Redesigning a minibinder against a Dictyobacter DUF488 protein

The target is a DUF488 domain-containing protein from Dictyobacter.

Target sequence: MSDVLATPAGTFLYPIGYAAPGSENLVLSLMYSYPQALLLDVRLRARSRWFPAWNRRALEARWGTRYIHEPRFGNVNYQYPRRPIELADPDAVVPWAASLLQQGYHLLVLCACKDYLRCHRKVVVERIYQRCLEGVHDASNRTD

Starting minibinder sequence: QRRISEDYELARFQIALHEKYGDDEDRFLFQLSAFLYYFGKDEPSDKLLQALAAKSGSIEELKKRREQYLEEGKKRYEKFLQ

A model of the two together, with the target as the first chain:
């Protein structure tokens, strides 16, 4: 089970794998409960042959600008589960995602996998969360 | 920081409720709608109930059941806090 991470800005991160049963209703509930929540799709390819409701076009139609596909968070090894997780270009986008949390947006970090502990979304969430913590320290140390 | 605590705690409750009732999607949506309504979050509550109505019934009947369910929902939330 994945944990909700509370950021210093009063926002939260929550990683969701849509292959888990009931994920559509959980996404629905969180997105409606928090109008400031964004569905951040961290798949390298926003496609599912088995679950069409989770294709990019379906998610864009349903959520509009509250859905963001960011493939630079994607796992370049997503087709090779025995290879290590390797994010495509996280340094380009981790600060941007952290800035969304600082601005008051919650982030629902979406990928396909059932198992959070073996999924790249765990690496993504940890990187973003760590950046949020560093932002607090940097602001504290450099506001003189 | 009221906003941090409330949003975080409500998110944790939603996830816990989903763990308990997520296999019964209609029950999950209904009970979460009733909980949000009890907590005065009318707009999110109504949106969840409208989503349920689009799948399985009349919004008017669901609003009536939401009112009737308030005492049971209150007891479930209090149990969750224990």
């Amino acid at each position: 089970m994945s944990d909700v991470l509370a950021t210093p800005a009063g926002t939260f991160l929550y990683p969701i794998g849509y292959a888990a049963p009931g994920s559509e209703n959980l996404v629905l509930s969180l997105m409606y409960s928090y109008p400031q929540a964004l569905l951040l799709d961290v798949r390298l390819r926003a496609r599912s042959r088995w679950f069409p409701a989770w294709n990019r076009r379906a998610l864009e139609a349903r959520w509009g600008t509250r859905y963001i596909h960011e493939p630079r968070f994607g796992n370049v090894n997503y087709q090779y589960p025995r290879r290590p997780i390797e994010l495509a270009d996280p340094d380009a986008v981790v600060p941007w995602a952290a800035s969304l949390l600082q601005q008051g947006y919650h982030l629902l970090v979406l990928c396909a996998c059932k198992d959070y502990l073996r999924c790249h979304r765990k690496v993504v969430v940890e990187r973003i969360y760590q950046r949020c913590l560093e932002g607090v320290h940097d602001a504290s140390n450099r506001t003189d | 920081q009221r906003r941090i605590s409330e949003d975080y705690e409500l998110a944790r409750f939603q996830i816990a409720l989903h763990e308990k009732y997520g296999d019964d999607e209609d029950r999950f949506l209904f009970q979460l709608s009733a909980f949000l309504y009890y907590f005065g979050k009318d707009e999110p509550s109504d949106k969840l109930l409208q989503a349920l109505a689009a799948k399985s019934g009349s919004i008017e009947e669901l609003k009536k059941r939401r009112e009737q369910y308030l005492e049971e929902g209150k007891k479930r939330y209090e149990k969750f806090l224990q």

Every structure and binding outcome described here is computed, and none is measured.

The first step, L32A/L48I, changes two binder leucines: Leu32 rests against target Ser29, and Leu48 against target Ser29 and Tyr32. How does complex formation respond?

Prediction: It is favoured, and this design becomes the parent, the base for further substitutions. Binder Ile48 keeps the old contacts, Ala32 only grazes target Ser29, and binder Leu36 now meets target Ser33. Less bulk may let the helices settle differently against these small serines.

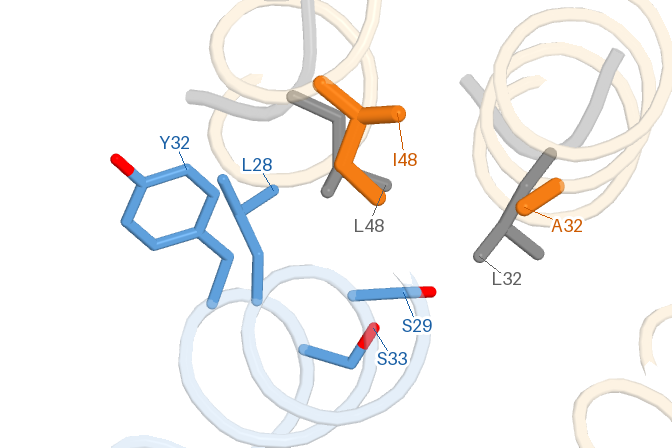
L48I and L32A, with old side chains in gray, new ones in orange, and target Leu28, Ser29, Tyr32 and Ser33 in blue. Only one of the repeated predictions is pictured each time, with dashes for its possible hydrogen bonds; the text follows the consensus of the predictions, so the two can differ.

Binder Tyr8 lies against target Val4, Leu5 and Ala6, and binder Leu36 against target Ser33. Is there reason to worry about Y8Q/L36N?

Prediction: No, binding should improve, and both substitutions carry forward. Binder Gln8 touches only target Ala6, while binder Asn36 hydrogen-bonds to target Ser33. An amide plausibly suits that hydroxyl better than leucine does, though either change could be responsible.

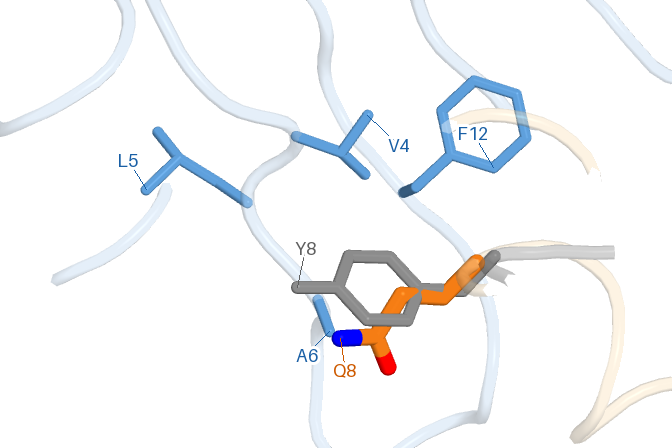
Y8Q beside target Val4, Leu5, Ala6 and Phe12.

A11M/L29K replaces binder Ala11, which sits against target Phe12 and Tyr34 with a backbone hydrogen bond to the latter, and binder Leu29, which touches target Asn25. Does the binder stick better?

Prediction: No, binding is far worse, with no reliable placement on the target. Methionine may be too long for the space alanine occupies beside the aromatic rings.

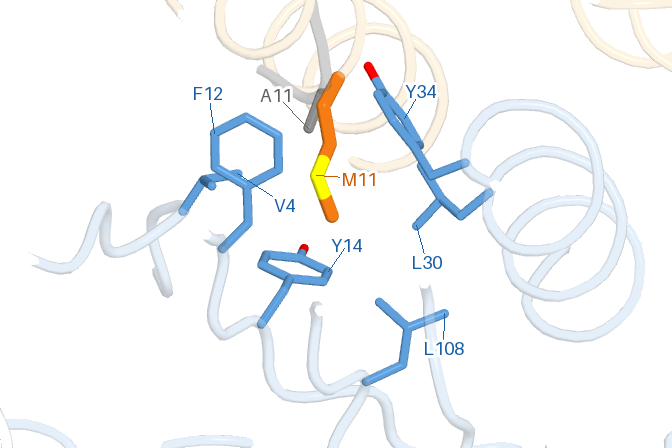
A11M among target Phe12, Tyr14, Leu30 and Tyr34.

Binder Arg12 forms a salt bridge with target Asp3 and touches Val4, while binder Lys47 leans on target Tyr32. Would skipping R12V/K47F mean missing a better binder?

Prediction: No, binding declines steeply and the complex becomes uncertain. Valine cannot form the salt bridge, and a rigid phenylalanine may fit poorly where a flexible lysine lay.

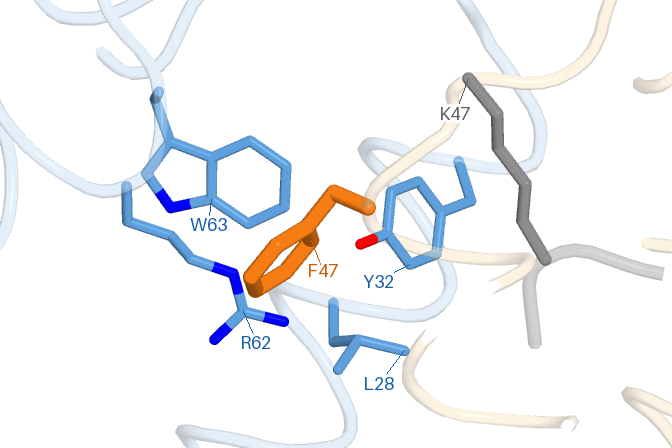
K47F overlaid on the parent's pose, near target Leu28, Tyr32, Arg62 and Trp63.

Binder Asp7 touches and hydrogen-bonds with target Tyr34 and His106. Binder Phe28, on the second helix, covers target Asn25, Leu26 and Ser29. What is D7H/F28Y likely to do to binding?

Prediction: Likely diminish it greatly, leaving no trustworthy pose. Histidine may disrupt the aspartate's hydrogen bonds, or tyrosine's added hydroxyl may find no room against the target helix.

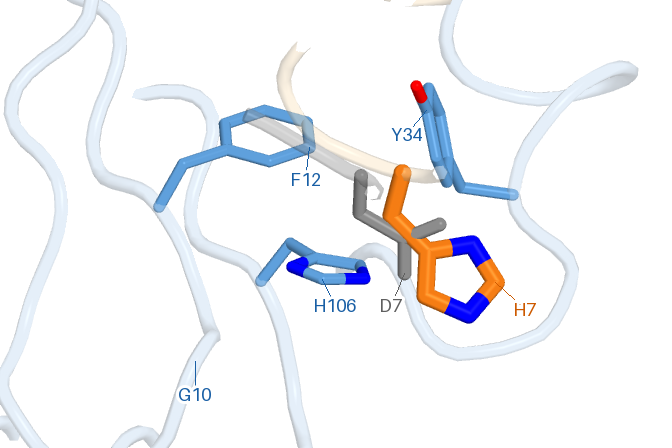
D7H near target Phe12, Tyr34 and His106.

Binder Gln14 hydrogen-bonds to target Ser29 and Ser33 and touches Leu30, and binder Lys47 rests on target Tyr32. What happens with Q14H/K47G?

Prediction: Binding decreases sharply, and the binder cannot be placed with confidence. Glycine removes the side chain that meets target Tyr32 and may loosen the binder's third helix, although the histidine ring could also fit badly.

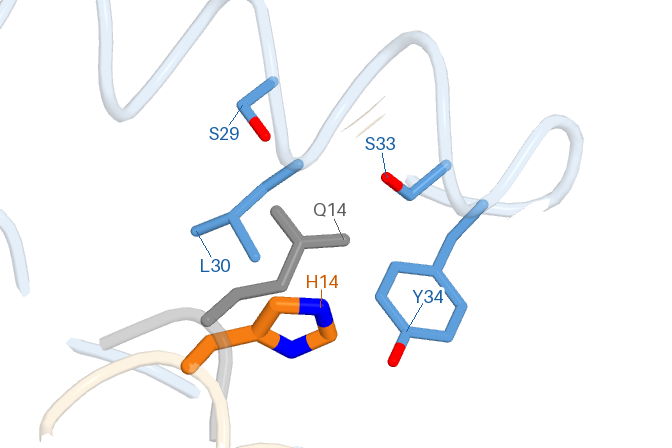
Q14H superimposed on the parent's pose, with target Ser29, Leu30, Ser33 and Tyr34.

Q14I/Q50E changes the same binder Gln14, together with Gln50, which has no stable contact with the target. What is the effect on complex formation?

Prediction: It is favoured, and both substitutions join the parent. Binder Ile14 gives up the hydrogen bonds but stays against target Leu30. Elsewhere, binder His18 gains a hydrogen bond to the backbone of target Pro21, and binder Glu25 and Asn36 settle against target Asn25 and Ser33, respectively. A hydrophobic partner for the leucine may be worth more than the lost bonds, though Q14I is not tested alone.

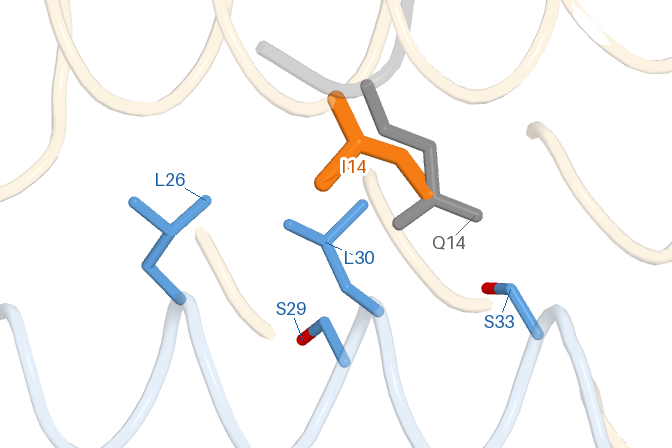
Q14I facing target Leu26, Ser29, Leu30 and Ser33.

Binder Ile4 touches target Gly10. Binder His18 hydrogen-bonds to the target backbone at Pro21 and Gly22 and lies against Gly22 and Leu26. Should I4W/H18L be a concern?

Prediction: Yes, binding should worsen greatly, with no dependable complex. Leucine's side chain cannot make those hydrogen bonds, and tryptophan may crowd the target loop.

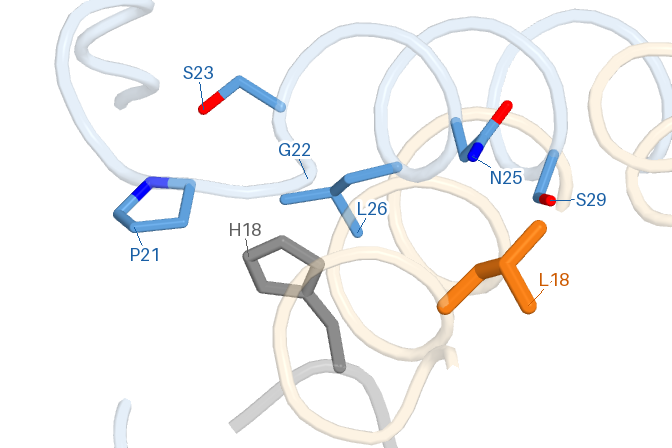
H18L laid onto the parent's pose, near target Pro21, Gly22 and Leu26.

On the binder's first helix, Leu10 meets target Tyr34 and Ile15 meets target Tyr14. Does L10R/I15V tighten binding?

Prediction: No, it makes binding much worse, and the pose is unresolved. Both tyrosines may lose hydrophobic cover, since arginine brings a charge and valine has a shorter reach.

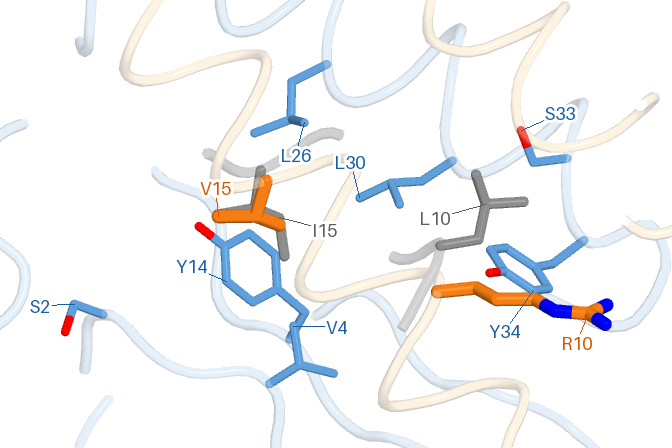
I15V and L10R with target Tyr14, Leu26, Leu30 and Tyr34.

D23N/F28I alters binder Asp23, a loop residue that brushes target Pro21, and binder Phe28, which spans target Asn25, Leu26 and Ser29. Would leaving it out forfeit an improvement?

Prediction: No, binding declines severely, and no clear arrangement emerges. The aspartate's contact is marginal, so the likelier cause is that a branched isoleucine cannot replace the broad, flat ring.

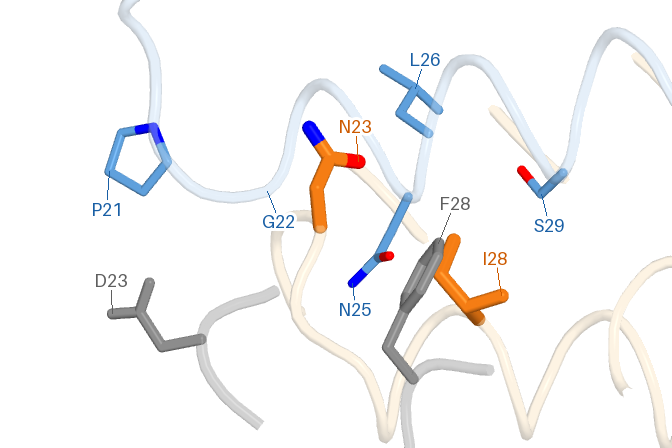
F28I and D23N beside target Pro21, Asn25, Leu26 and Ser29.

Binder Arg12 pairs with target Asp3 and touches Val4, whereas binder Ala16 makes no lasting contact. What is R12K/A16L likely to do?

Prediction: Likely diminish binding, so the parent stays. Binder Lys12 still touches target Val4 but loses the salt bridge. Binder Leu16 reaches target Met1, and binder Ile4 leaves target Gly10. Positive charge alone may be insufficient without arginine's reach and forked tip.

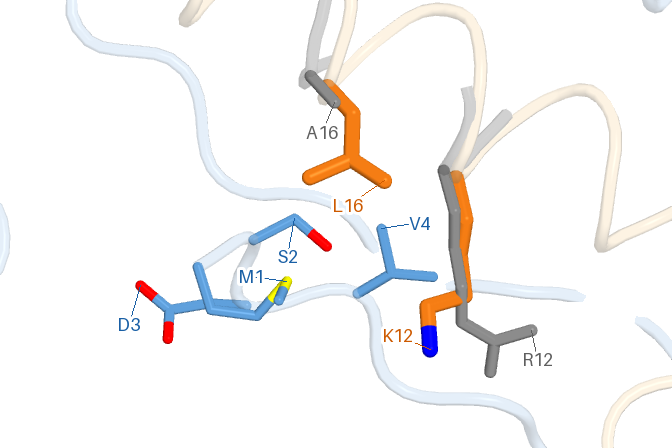
R12K and A16L alongside target Met1, Ser2, Asp3 and Val4.

Binder Gln8 touches target Ala6, and binder Pro44, on the third helix, sits against target Tyr32 and Ser33. What happens on introducing Q8E/P44M?

Prediction: Binding decreases greatly, with no credible pose to inspect. The added negative charge or methionine's length could be responsible, but the parent's contacts do not settle it.

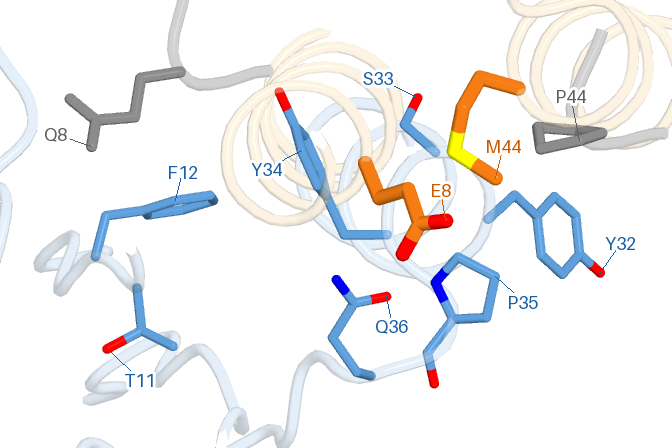
Q8E and P44M overlaid on the parent's pose, with target Phe12, Tyr32, Ser33 and Tyr34.

H18N/I48E replaces binder His18, bonded to the backbone of target Pro21 and Gly22, and binder Ile48, which lies on target Ser29 and Tyr32. How does complex formation fare?

Prediction: It is strongly disfavoured, and the binder's position is in doubt. Asparagine may be too short to reach that backbone, while glutamate would put a charge where a hydrophobic side chain meets the tyrosine.

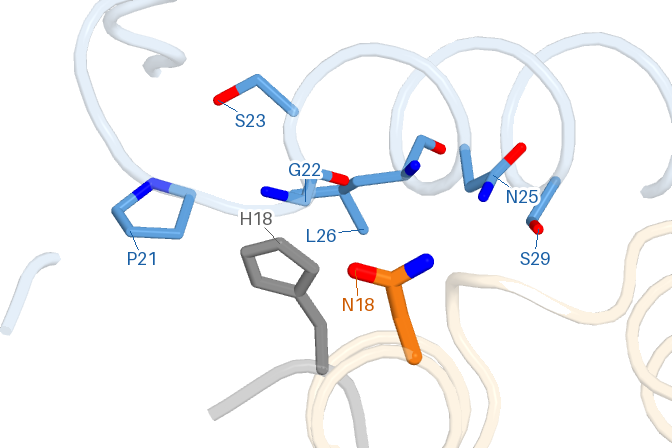
H18N near target Pro21, Gly22 and Leu26.

Binder Glu19 touches target Met1, and binder Phe28 lies across target Asn25, Leu26 and Ser29. Is E19N/F28W a risk to binding?

Prediction: Yes, binding should be far weaker, with no convincing pose. Tyrosine, isoleucine and tryptophan at binder position 28 all accompany large losses, suggesting a close fit for phenylalanine, although each comes with a second substitution.

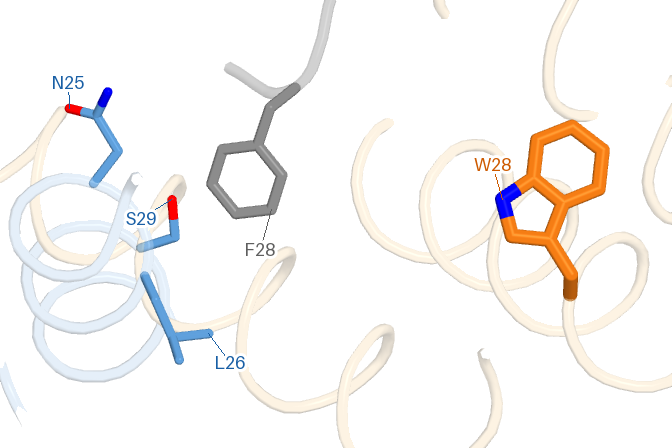
F28W placed on the parent's pose, against target Asn25, Leu26 and Ser29.

Binder Gln8 contacts target Ala6, and binder Leu10 contacts target Tyr34. Does Q8H/L10Q make the binder hold on better?

Prediction: Yes, binding improves, and this becomes the parent. Binder His8 touches target Val4 and Ala6 and hydrogen-bonds to the Val4 backbone. Binder Gln10 only skims target Tyr34, while binder Asp7 gains hydrogen bonds to target Gln36 and His106. Together these may outweigh the bond that binder His18 loses to target Pro21.

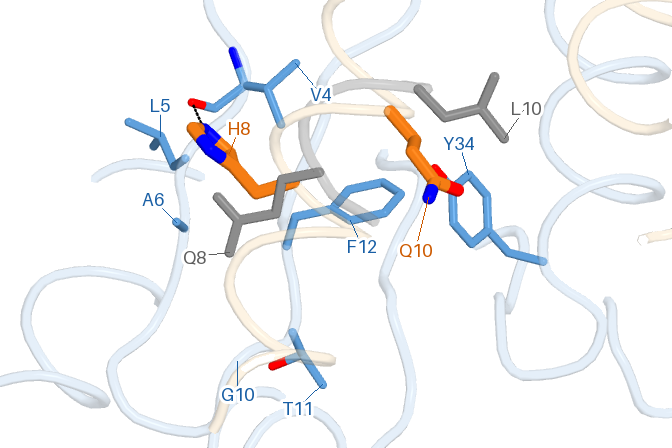
Q8H and L10Q with target Val4, Ala6, Phe12 and Tyr34.

H8Q/H18Y replaces two binder histidines that hydrogen-bond to the target backbone, at Val4 and Gly22 respectively. Would passing it over mean missing a better binder?

Prediction: No, binding falls a long way, and no firm pose remains. Earlier parents tolerate Gln8, so suspicion falls on binder Tyr18, which may be too large to sit beside the target loop.

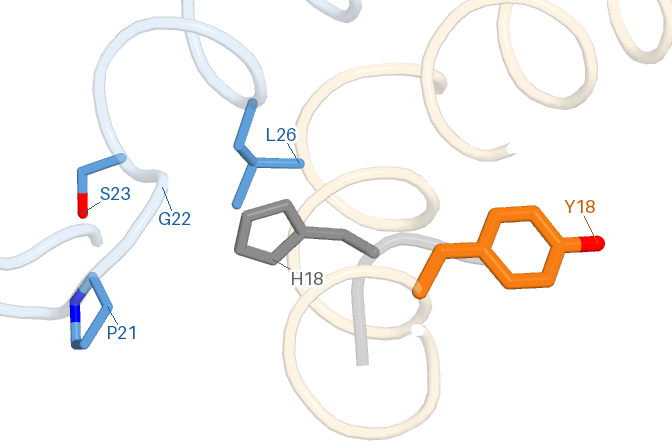
H18Y superimposed on the parent's pose, near target Pro21, Gly22, Ser23 and Leu26.

Binder Pro44 rests on target Tyr32, while Leu70, on the binder's fourth helix, has no consistent target contact. What is the likely effect of P44A/L70V?

Prediction: Likely next to nothing, and the parent is retained. Binder Ala44 just brushes target Tyr32 and Ser33, and binder Asn36 eases away from the serine. Binder His8 trades target Val4 for Phe12, while binder Arg12 picks up a hydrogen bond to the target Val4 backbone. The gains and losses may simply cancel.

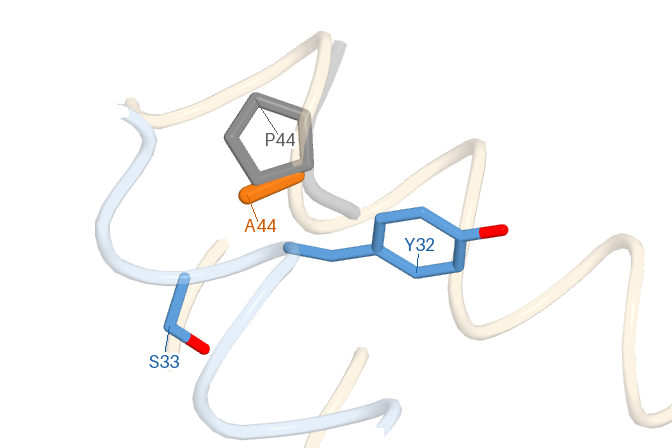
P44A beside target Tyr32 and Ser33.

Binder Ile15 sits against target Tyr14, and binder Ala51 against target Leu28. What happens to binding with I15Y/A51F?

Prediction: It decreases drastically, and the complex is no longer well defined. Both substitutions put large rings where smaller side chains already reach the target, which may push the surfaces apart.

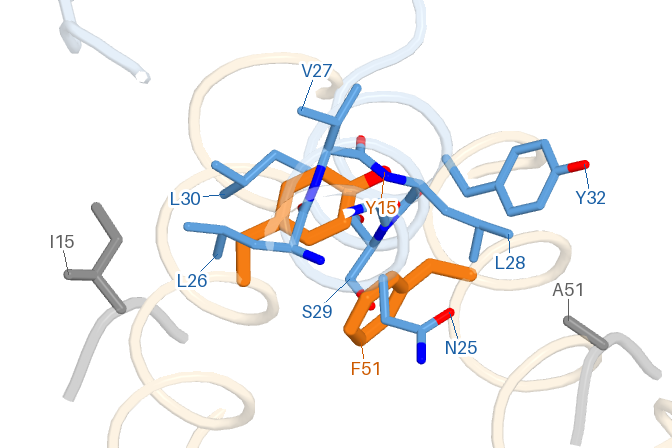
I15Y and A51F laid onto the parent's pose, with target Leu26, Leu28, Leu30 and Tyr32.

The best design overall is the parent formed at the Q8H/L10Q step. It differs from the start by Y8H/L10Q/Q14I/L32A/L36N/L48I/Q50E and is predicted to bind far better, with a confidently modelled interface.

Final sequence: QRRISEDHEQARFIIALHEKYGDDEDRFLFQASAFNYYFGKDEPSDKILEALAAKSGSIEELKKRREQYLEEGKKRYEKFLQ

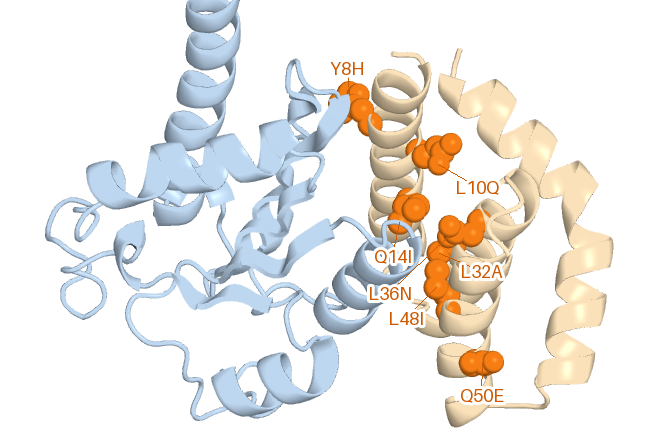
The whole final complex, with the target in pale blue, the binder in pale orange and side chains that differ from the start as orange spheres.

Because the substitutions come in pairs, what this target wants at any single position remains an inference. On the binder's first helix, the predictions favour a compact hydrophobic centre: small Ala11 against target Phe12 and Tyr34, Ile14 against target Leu30, and Ile15 against target Tyr14. Polar binder residues surround it, with Asp7 bonding to target Gln36 and His106, Arg12 pairing with target Asp3, and His8 and His18 bonding to the target backbone.

Along the target helix from Asn25 to Ser33, the predictions favour phenylalanine at binder position 28, a small residue at 32 and a hydrogen-bonding amide at 36. Binder Lys47 and Ile48 cover target Tyr32, helped by proline at 44, where alanine also seems tolerated.

The predictions argue against extra bulk at binder positions 11, 44 and 51, against new charges at 8, 10 and 48, and against replacing binder Arg12, Ile15, His18, Phe28 or Lys47. Overall, they favour side chains that fit closely and place hydrogen bonds well over ones that merely add surface.